Substitutions in a nanobody designed against GrpE

The target was the nucleotide exchange factor GrpE from the Parcubacteria group, possibly a single domain of the protein. The binder was a 124-residue nanobody, and numbering runs sequentially along each chain.

Target sequence: MSEQFKGEKGPASENLEDQKHRELQEAMDEEDRIMREIDNVLASTQDKAEAEKIVLEKLAPLMDEAMKKSSEALRVWLDTMREASERERKELNDMEKDLGKE

Starting nanobody: QVQLQESGGGLVQAGGSLRLSCAASGRTSILKAMGWFRQAPGKEREFVATVRLSDGSTVYADFVKGRFTLSRDNAKNMVYLQMNSLKPEDTAVYYCGASRVRVLSTNDRLYYYWGQGTQVTVSS

Predicted structure:
Amino acid sequence: MSEQFKGEKGPASENLEDQKHRELQEAMDEEDRIMREIDNVLASTQDKAEAEKIVLEKLAPLMDEAMKKSSEALRVWLDTMREASERERKELNDMEKDLGKE
Amino acid sequence: QVQLQESGGGLVQAGGSLRLSCAASGRTSILKAMGWFRQAPGKEREFVATVRLSDGSTVYADFVKGRFTLSRDNAKNMVYLQMNSLKPEDTAVYYCGASRVRVLSTNDRLYYYWGQGTQVTVSS
């Protein structure tokens, strides 16, 4: 298990599940940022029709792309977590076998 | 992700009542508003009612005129549309929509999660 605080280590030193979890969190944070901006435009613009026009022209396409990215990141992370769970289960089974042989 | 599932539609005679339900599941903590839209054959989808989940504030379409009441149960992640005094022109597929935007909107483009719809048919 690699140390997480080593400053010169690249992606190869971080396990895959932590990397994919971080990528998912970043995608979800980008969604949240765009939604907050939409909320801000709708709340701060007195002409509600103009506010909706701004949102639909500028922010909605960004949100569509961000939701596509977060959906893909979630799929990838779930697959990674299933693989990590299977590895951990196998390791525990191997340890139990070793203990039972004494 | 968020999934929405409608229920409670059916066939009813004019003057009758139905109660539609919408269950939200998954990452529901991101939802700020939930509402109902409807679409009759050959027509555009139109706003019916919406509620802000944090405080229960509601907005209704003008055609509702007090006949429909939207309520929420945050503990169950449910919203309900009680429809009374139904008319044949209320016949439509009713869709539950959910938004991550706190400002209540009647524009369906600000609702990013949708159920599959439930049919309401009002016979004369």

The site lay on GrpE helices, where acidic residues (Glu31, Asp32, Asp39, Glu52, Asp64) bordered nonpolar ones (Met35, Ile38, Leu42, Ala43, Val55, Leu56, Met63, Met67). The starting nanobody, which served as the first lead, engaged it mostly through CDR3, with additional contacts from Arg27 in CDR1 and Gln1 in the framework. All structures and binding effects described here were computational estimates, and none was measured.

Arg27Tyr + Arg100Ala was expected to be a weaker binder than the starting design. Both arginines had formed salt bridges with GrpE Glu31, and Arg100 also paired with Asp32 and lay against Met35. The variant could not be placed reliably, perhaps because neither replacement offered positive charge to this acidic patch.

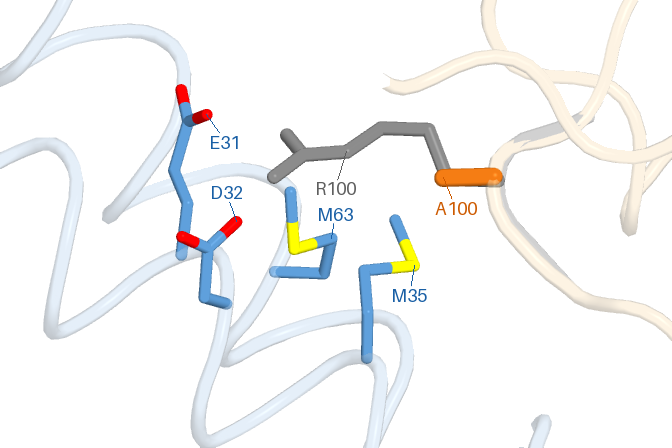
Arg100Ala overlaid on the starting pose near Glu31, Asp32 and Met35, with the old side chain gray, the new one orange and target residues blue. Each close-up shows one of several predicted models, with close polar atoms joined by dashes; the text goes by what most predictions agree on, which may be fewer bonds.

Arg100Trp + Leu110Trp, both in CDR3, also gave a weaker predicted binder. Tryptophan could not reproduce the salt bridges of Arg100, and it added bulk where Leu110 had only grazed the target's Leu42, Glu52 and Val55. With no dependable pose, lost charge and crowding could not be told apart.

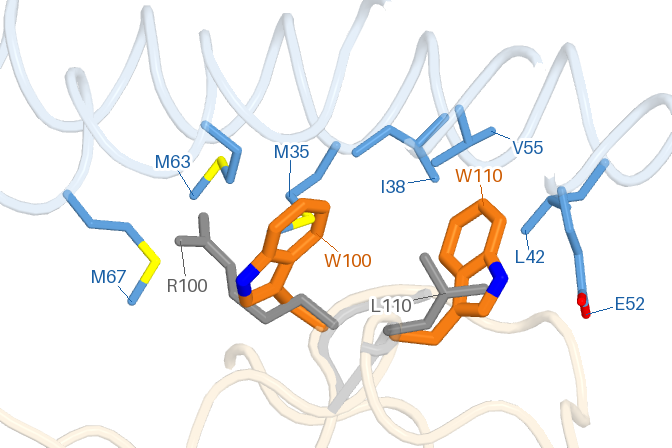
Arg100Trp + Leu110Trp overlaid on the starting pose near Met35, Leu42, Glu52 and Val55.

Val101Leu was expected to be a stronger binder and became the current lead. Valine had contacted only GrpE Ile38, whereas the longer leucine also reached Met35 and Asp39, probably covering the helix surface more fully. The gain came even though the nanobody's Gln1 left target Leu74, and its Arg27 lost both the Glu31 salt bridge and close packing with Met28.

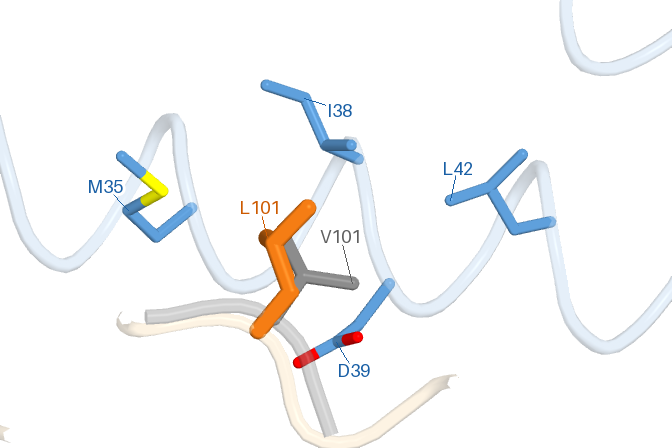
Val101Leu beside target Met35, Ile38 and Asp39.

For Leu101His + Leu110Lys, the prediction was a much weaker binder than the current lead. Leu101 had covered GrpE Met35, Ile38 and Asp39, and Leu110 now rested on Leu56. Polar or charged groups plausibly suited these largely nonpolar contacts poorly, although no reliable arrangement emerged to show it.

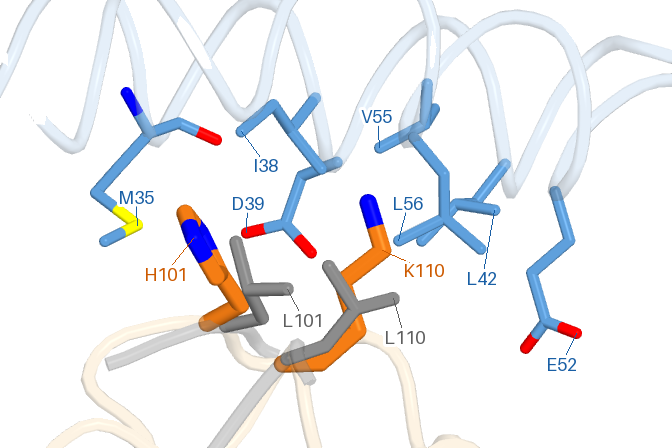
Leu101His + Leu110Lys overlaid on the lead's pose near Met35, Ile38 and Leu56.

Leu101Thr + Leu110Ile was likewise expected to bind far more weakly. Threonine is shorter and more polar than leucine, while isoleucine keeps the size but branches nearer the backbone. Either might have disturbed the packing around target Ile38 and Leu56, but the new contacts remained unresolved.

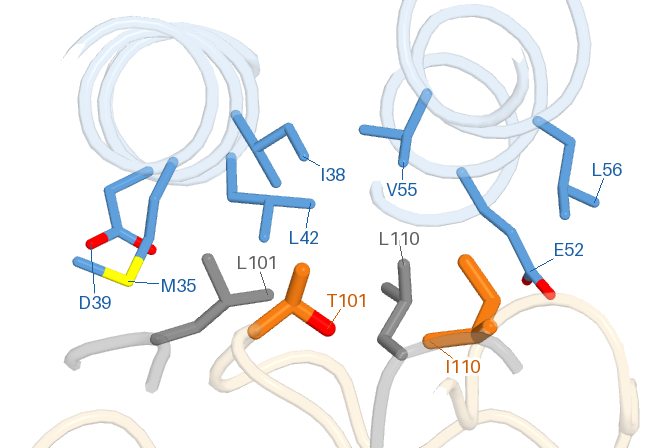
Leu101Thr + Leu110Ile with target Met35, Ile38 and Leu56.

Leu110Ile + Tyr113Val yielded a much weaker predicted binder. In the current lead, Leu110 met GrpE Leu56, while Tyr113 had no persistent partner on the target. The variant's placement was uncertain. Both new residues branch at the beta carbon and may have altered the shape of CDR3.

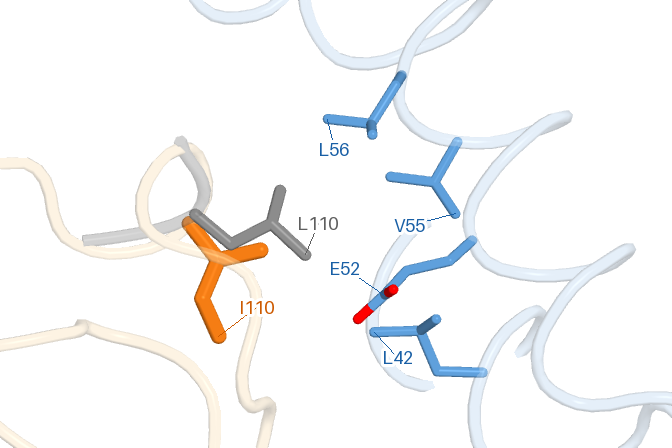
Leu110Ile overlaid on the lead's pose near Val55 and Leu56.

With Leu110Val + Tyr112Phe, expected binding again fell sharply. Valine shortened the side chain facing target Leu56, and phenylalanine removed the hydroxyl from a ring that lay among Met35, Met63 and Met67. These modest chemical changes left no trustworthy pose, and neither could be blamed individually.

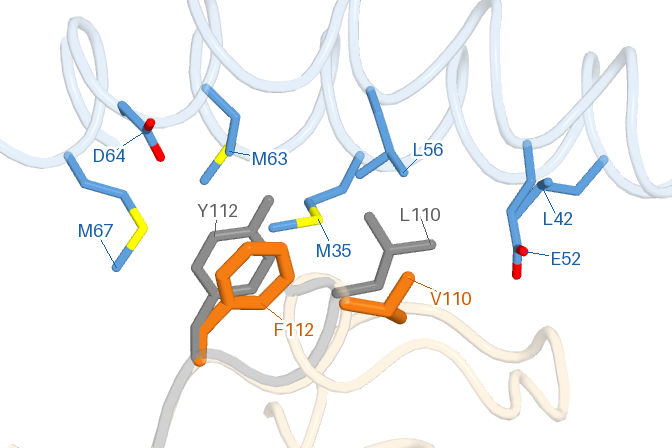
Leu110Val + Tyr112Phe overlaid on the lead's pose near Met35, Leu56, Met63 and Met67.

Arg100His + Tyr112Leu was expected to be a far weaker binder. Histidine is shorter than arginine and mostly neutral, making it a poor partner for GrpE Glu31 and Asp32. Leucine lacks the aromatic face that Tyr112 presented to the target methionines. Both losses may have mattered, but the complex could not be modelled with confidence.

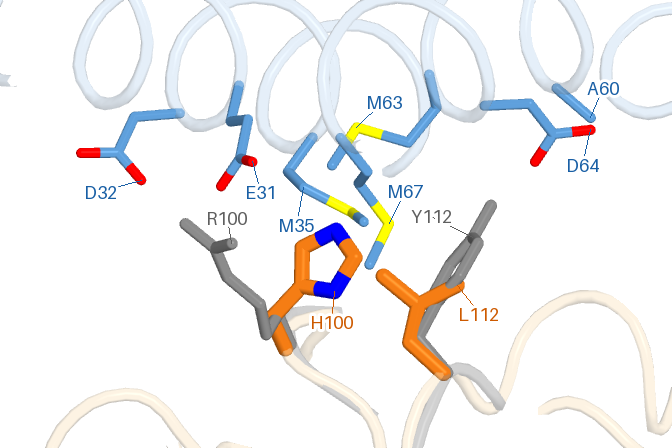
Arg100His + Tyr112Leu overlaid on the lead's pose near Glu31, Asp32, Met63 and Met67.

Arg102Asn + Asn107Tyr, also in CDR3, produced a much weaker binder in the prediction. Arg102 had hydrogen-bonded to GrpE Asp39 through its backbone, which asparagine could in principle also do, and Asn107 had only brushed Glu52 and Leu56. No settled pose was found, and the earlier contacts did not explain the decline.

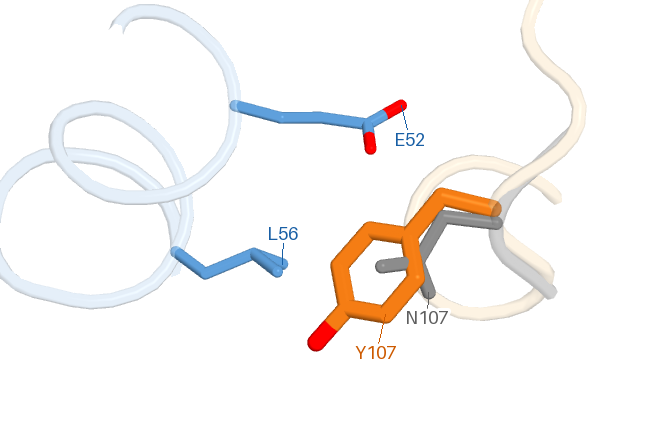
Asn107Tyr overlaid on the lead's pose near Glu52 and Leu56.

Arg27Trp in CDR1 was expected to be a weaker binder. The indole lay against GrpE Met28, which arginine had hardly reached, so the added contact did not account for the result. Losing a positive charge near an acidic surface was one possible cause.

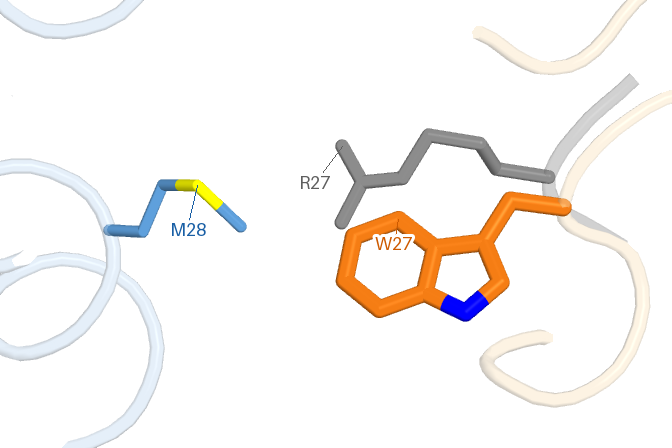
Arg27Trp beside target Met28.

Arg102Gln + Val103Tyr gave a stronger predicted binder and was carried forward as the current lead. Both positions kept their backbone hydrogen bonds to GrpE Asp39. Valine had contacted Leu42 and Ala43, whereas tyrosine lay along Leu42, Lys48 and Glu52 and hydrogen-bonded to Glu52. The nanobody's Tyr113 also settled against target Met67. The ring's longer reach offered a plausible explanation, although it was not tested apart from Gln102.

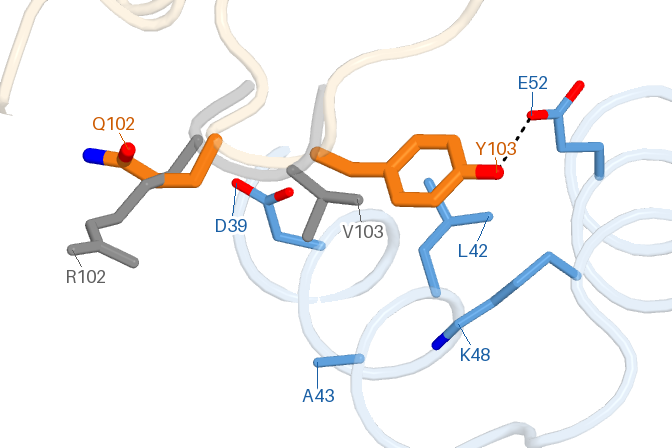
Arg102Gln + Val103Tyr with target Asp39, Leu42, Lys48 and Glu52.

Tyr103Leu + Ser105Gly was expected to bind much more weakly than this lead. Tyr103 and Ser105 had each hydrogen-bonded to GrpE Glu52, and neither replacement carries a hydroxyl. The variant found no reliable placement, which might also have reflected the missing ring or the flexibility that glycine brings to a loop.

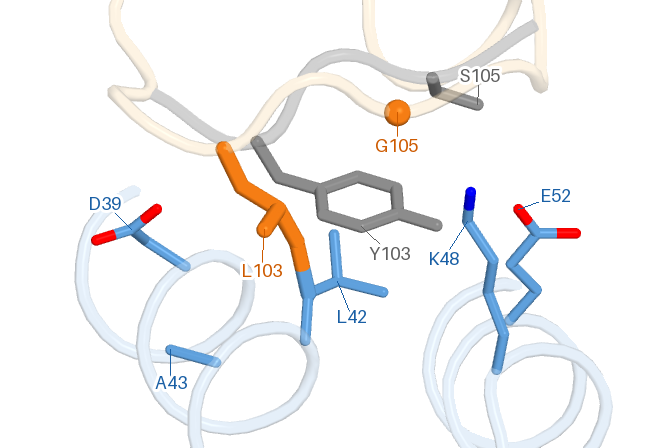
Tyr103Leu + Ser105Gly with target Leu42, Lys48 and Glu52.

Ser105Thr + Asn107Leu was expected to be a stronger binder and became the current lead. Leu107 packed against GrpE Glu52 and Leu56, which asparagine had only skimmed, while Thr105 made no lasting target contact. Tyr103 shifted from Glu52 to Ala43, and Leu110 from Leu56 to Val55. The hydrogen bonds from positions 103 and 105 to Glu52 were gone, suggesting that nonpolar packing could more than replace them, though the substitutions were not separated.

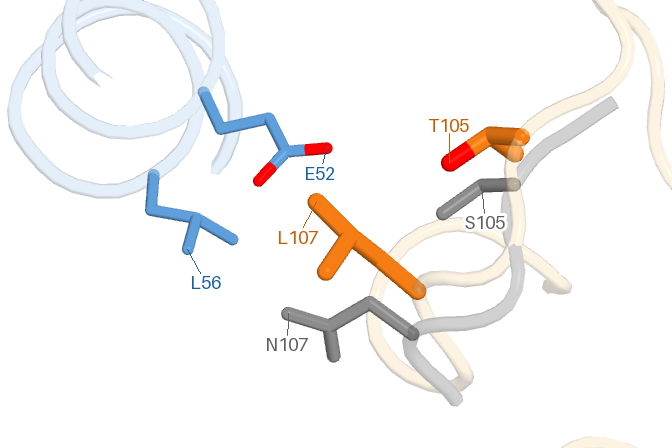
Ser105Thr + Asn107Leu beside target Glu52 and Leu56.

The prediction for Arg27Phe + Arg109Tyr was a far weaker binder. Phe27 made no consistent contact with the target. Tyr109 kept the packing against GrpE Leu56 and added Ala60, but lost the arginine's salt bridge to Asp64. In addition, Leu107 left Leu56 and Leu110 reached Ile38. The extra nonpolar contacts apparently could not offset the lost charges and shifted packing.

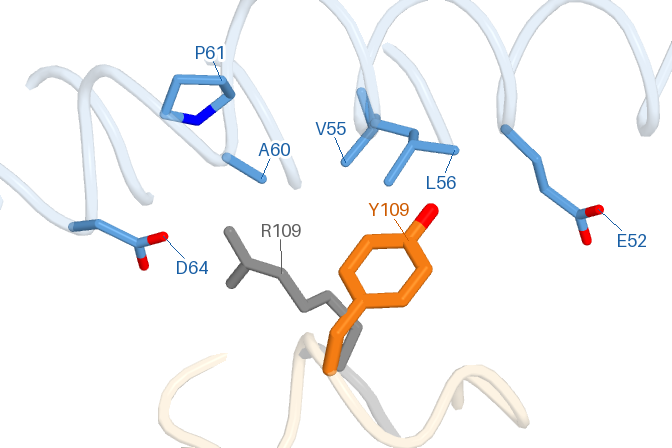
Arg109Tyr near target Leu56, Ala60 and Asp64.

Ala33Asn + Arg100Lys was expected to be a weaker binder. Position 33, in CDR1, had no regular target contact before or after. Lys100 still met GrpE Glu31 and Met35 but no longer paired with Asp32, probably because its compact amine spans neighboring carboxylates less readily than arginine's broad guanidinium group.

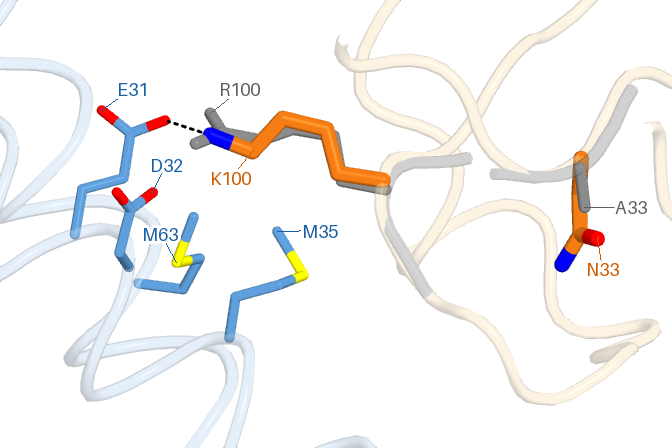
Ala33Asn + Arg100Lys with target Glu31, Asp32 and Met35.

Ala33Asn + Tyr112Phe also lowered predicted binding. Asn33 again had no steady partner, and Phe112 retained the tyrosine's contacts with GrpE Met35, Met63 and Met67. Elsewhere, Tyr113 gained contact with target Met67 and Tyr103 lost Ala43. These small shifts gave no clear explanation.

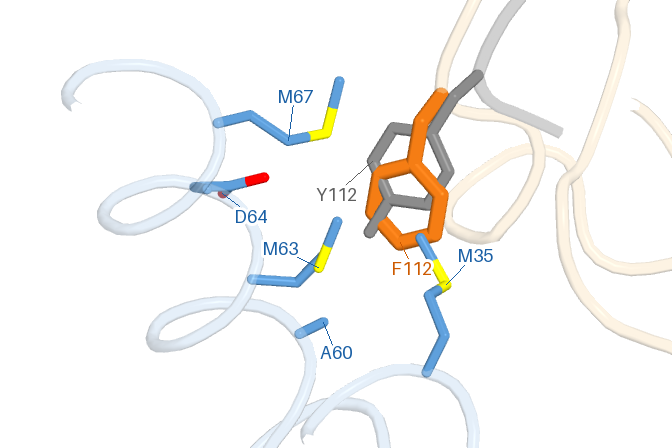
Tyr112Phe among target Met35, Met63 and Met67.

Arg27Lys + Leu101Phe was expected to be a much weaker binder. Lys27 lost the faint contact with GrpE Met28, while Phe101 met Met35, Ile38 and Asp39 as leucine had. However, Arg100 lost its salt bridge to Asp32 and Tyr112 left Met35, suggesting that the larger ring may have displaced its neighbors.

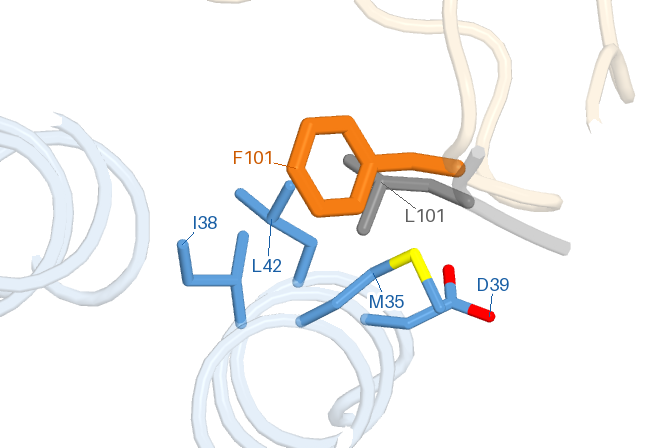
Leu101Phe beside target Met35, Ile38 and Asp39.

Arg100Lys alone gave a weaker predicted binder. Lysine again held GrpE Glu31 and Met35 without reaching Asp32, and Tyr112 lost its contact with Met35. This isolated the cost of the substitution and implied that arginine's shape mattered as well as its charge.

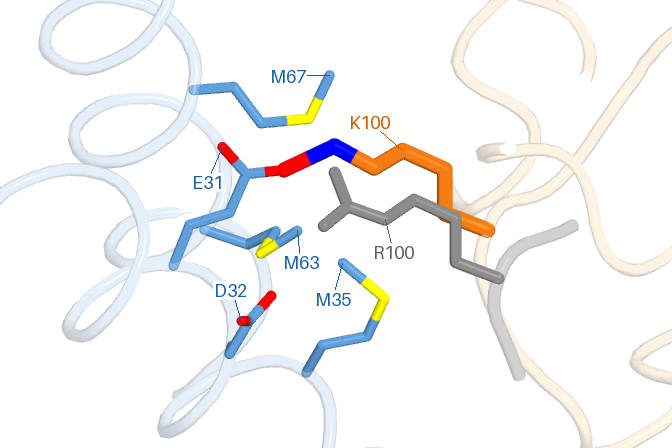
Arg100Lys near target Glu31, Asp32 and Met35.

The best design overall carried Val101Leu + Arg102Gln + Val103Tyr + Ser105Thr + Asn107Leu. It was expected to be a far stronger binder than the starting nanobody, and its modelled interface was of moderate confidence.

Final nanobody: QVQLQESGGGLVQAGGSLRLSCAASGRTSILKAMGWFRQAPGKEREFVATVRLSDGSTVYADFVKGRFTLSRDNAKNMVYLQMNSLKPEDTAVYYCGASRLQYLTTLDRLYYYWGQGTQVTVSS

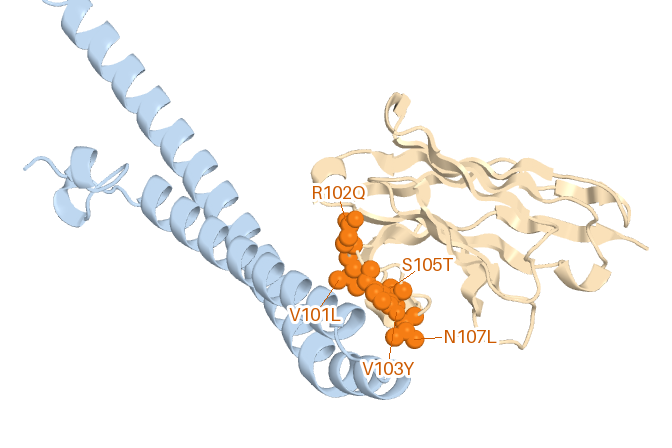
The final complex, with GrpE pale blue, the nanobody pale orange and side chains that differ from the start as orange spheres.

The predictions favored an interface carried by CDR3, with nonpolar packing flanked by salt bridges. Arginine suited position 100, pairing with GrpE Glu31 and Asp32, and position 109, pairing with Asp64. Leucine at 101 covered Met35 and Ile38, while the backbone at 102 and 103 engaged Asp39. The preferred design also placed tyrosine at 103 against Leu42 and Ala43, leucines at 107 and 110 against Leu56 and Val55, and tyrosine at 112 among the target methionines.

The predictions argued against lysine at 100 and tryptophan at 27. They also disfavored every variant that replaced Leu101, Arg109, Leu110 or Tyr112, although those substitutions were tested only in pairs. Added aromatic bulk was no general remedy, and the models favored extending nonpolar contact only where the salt bridges of Arg100 and Arg109 were not sacrificed.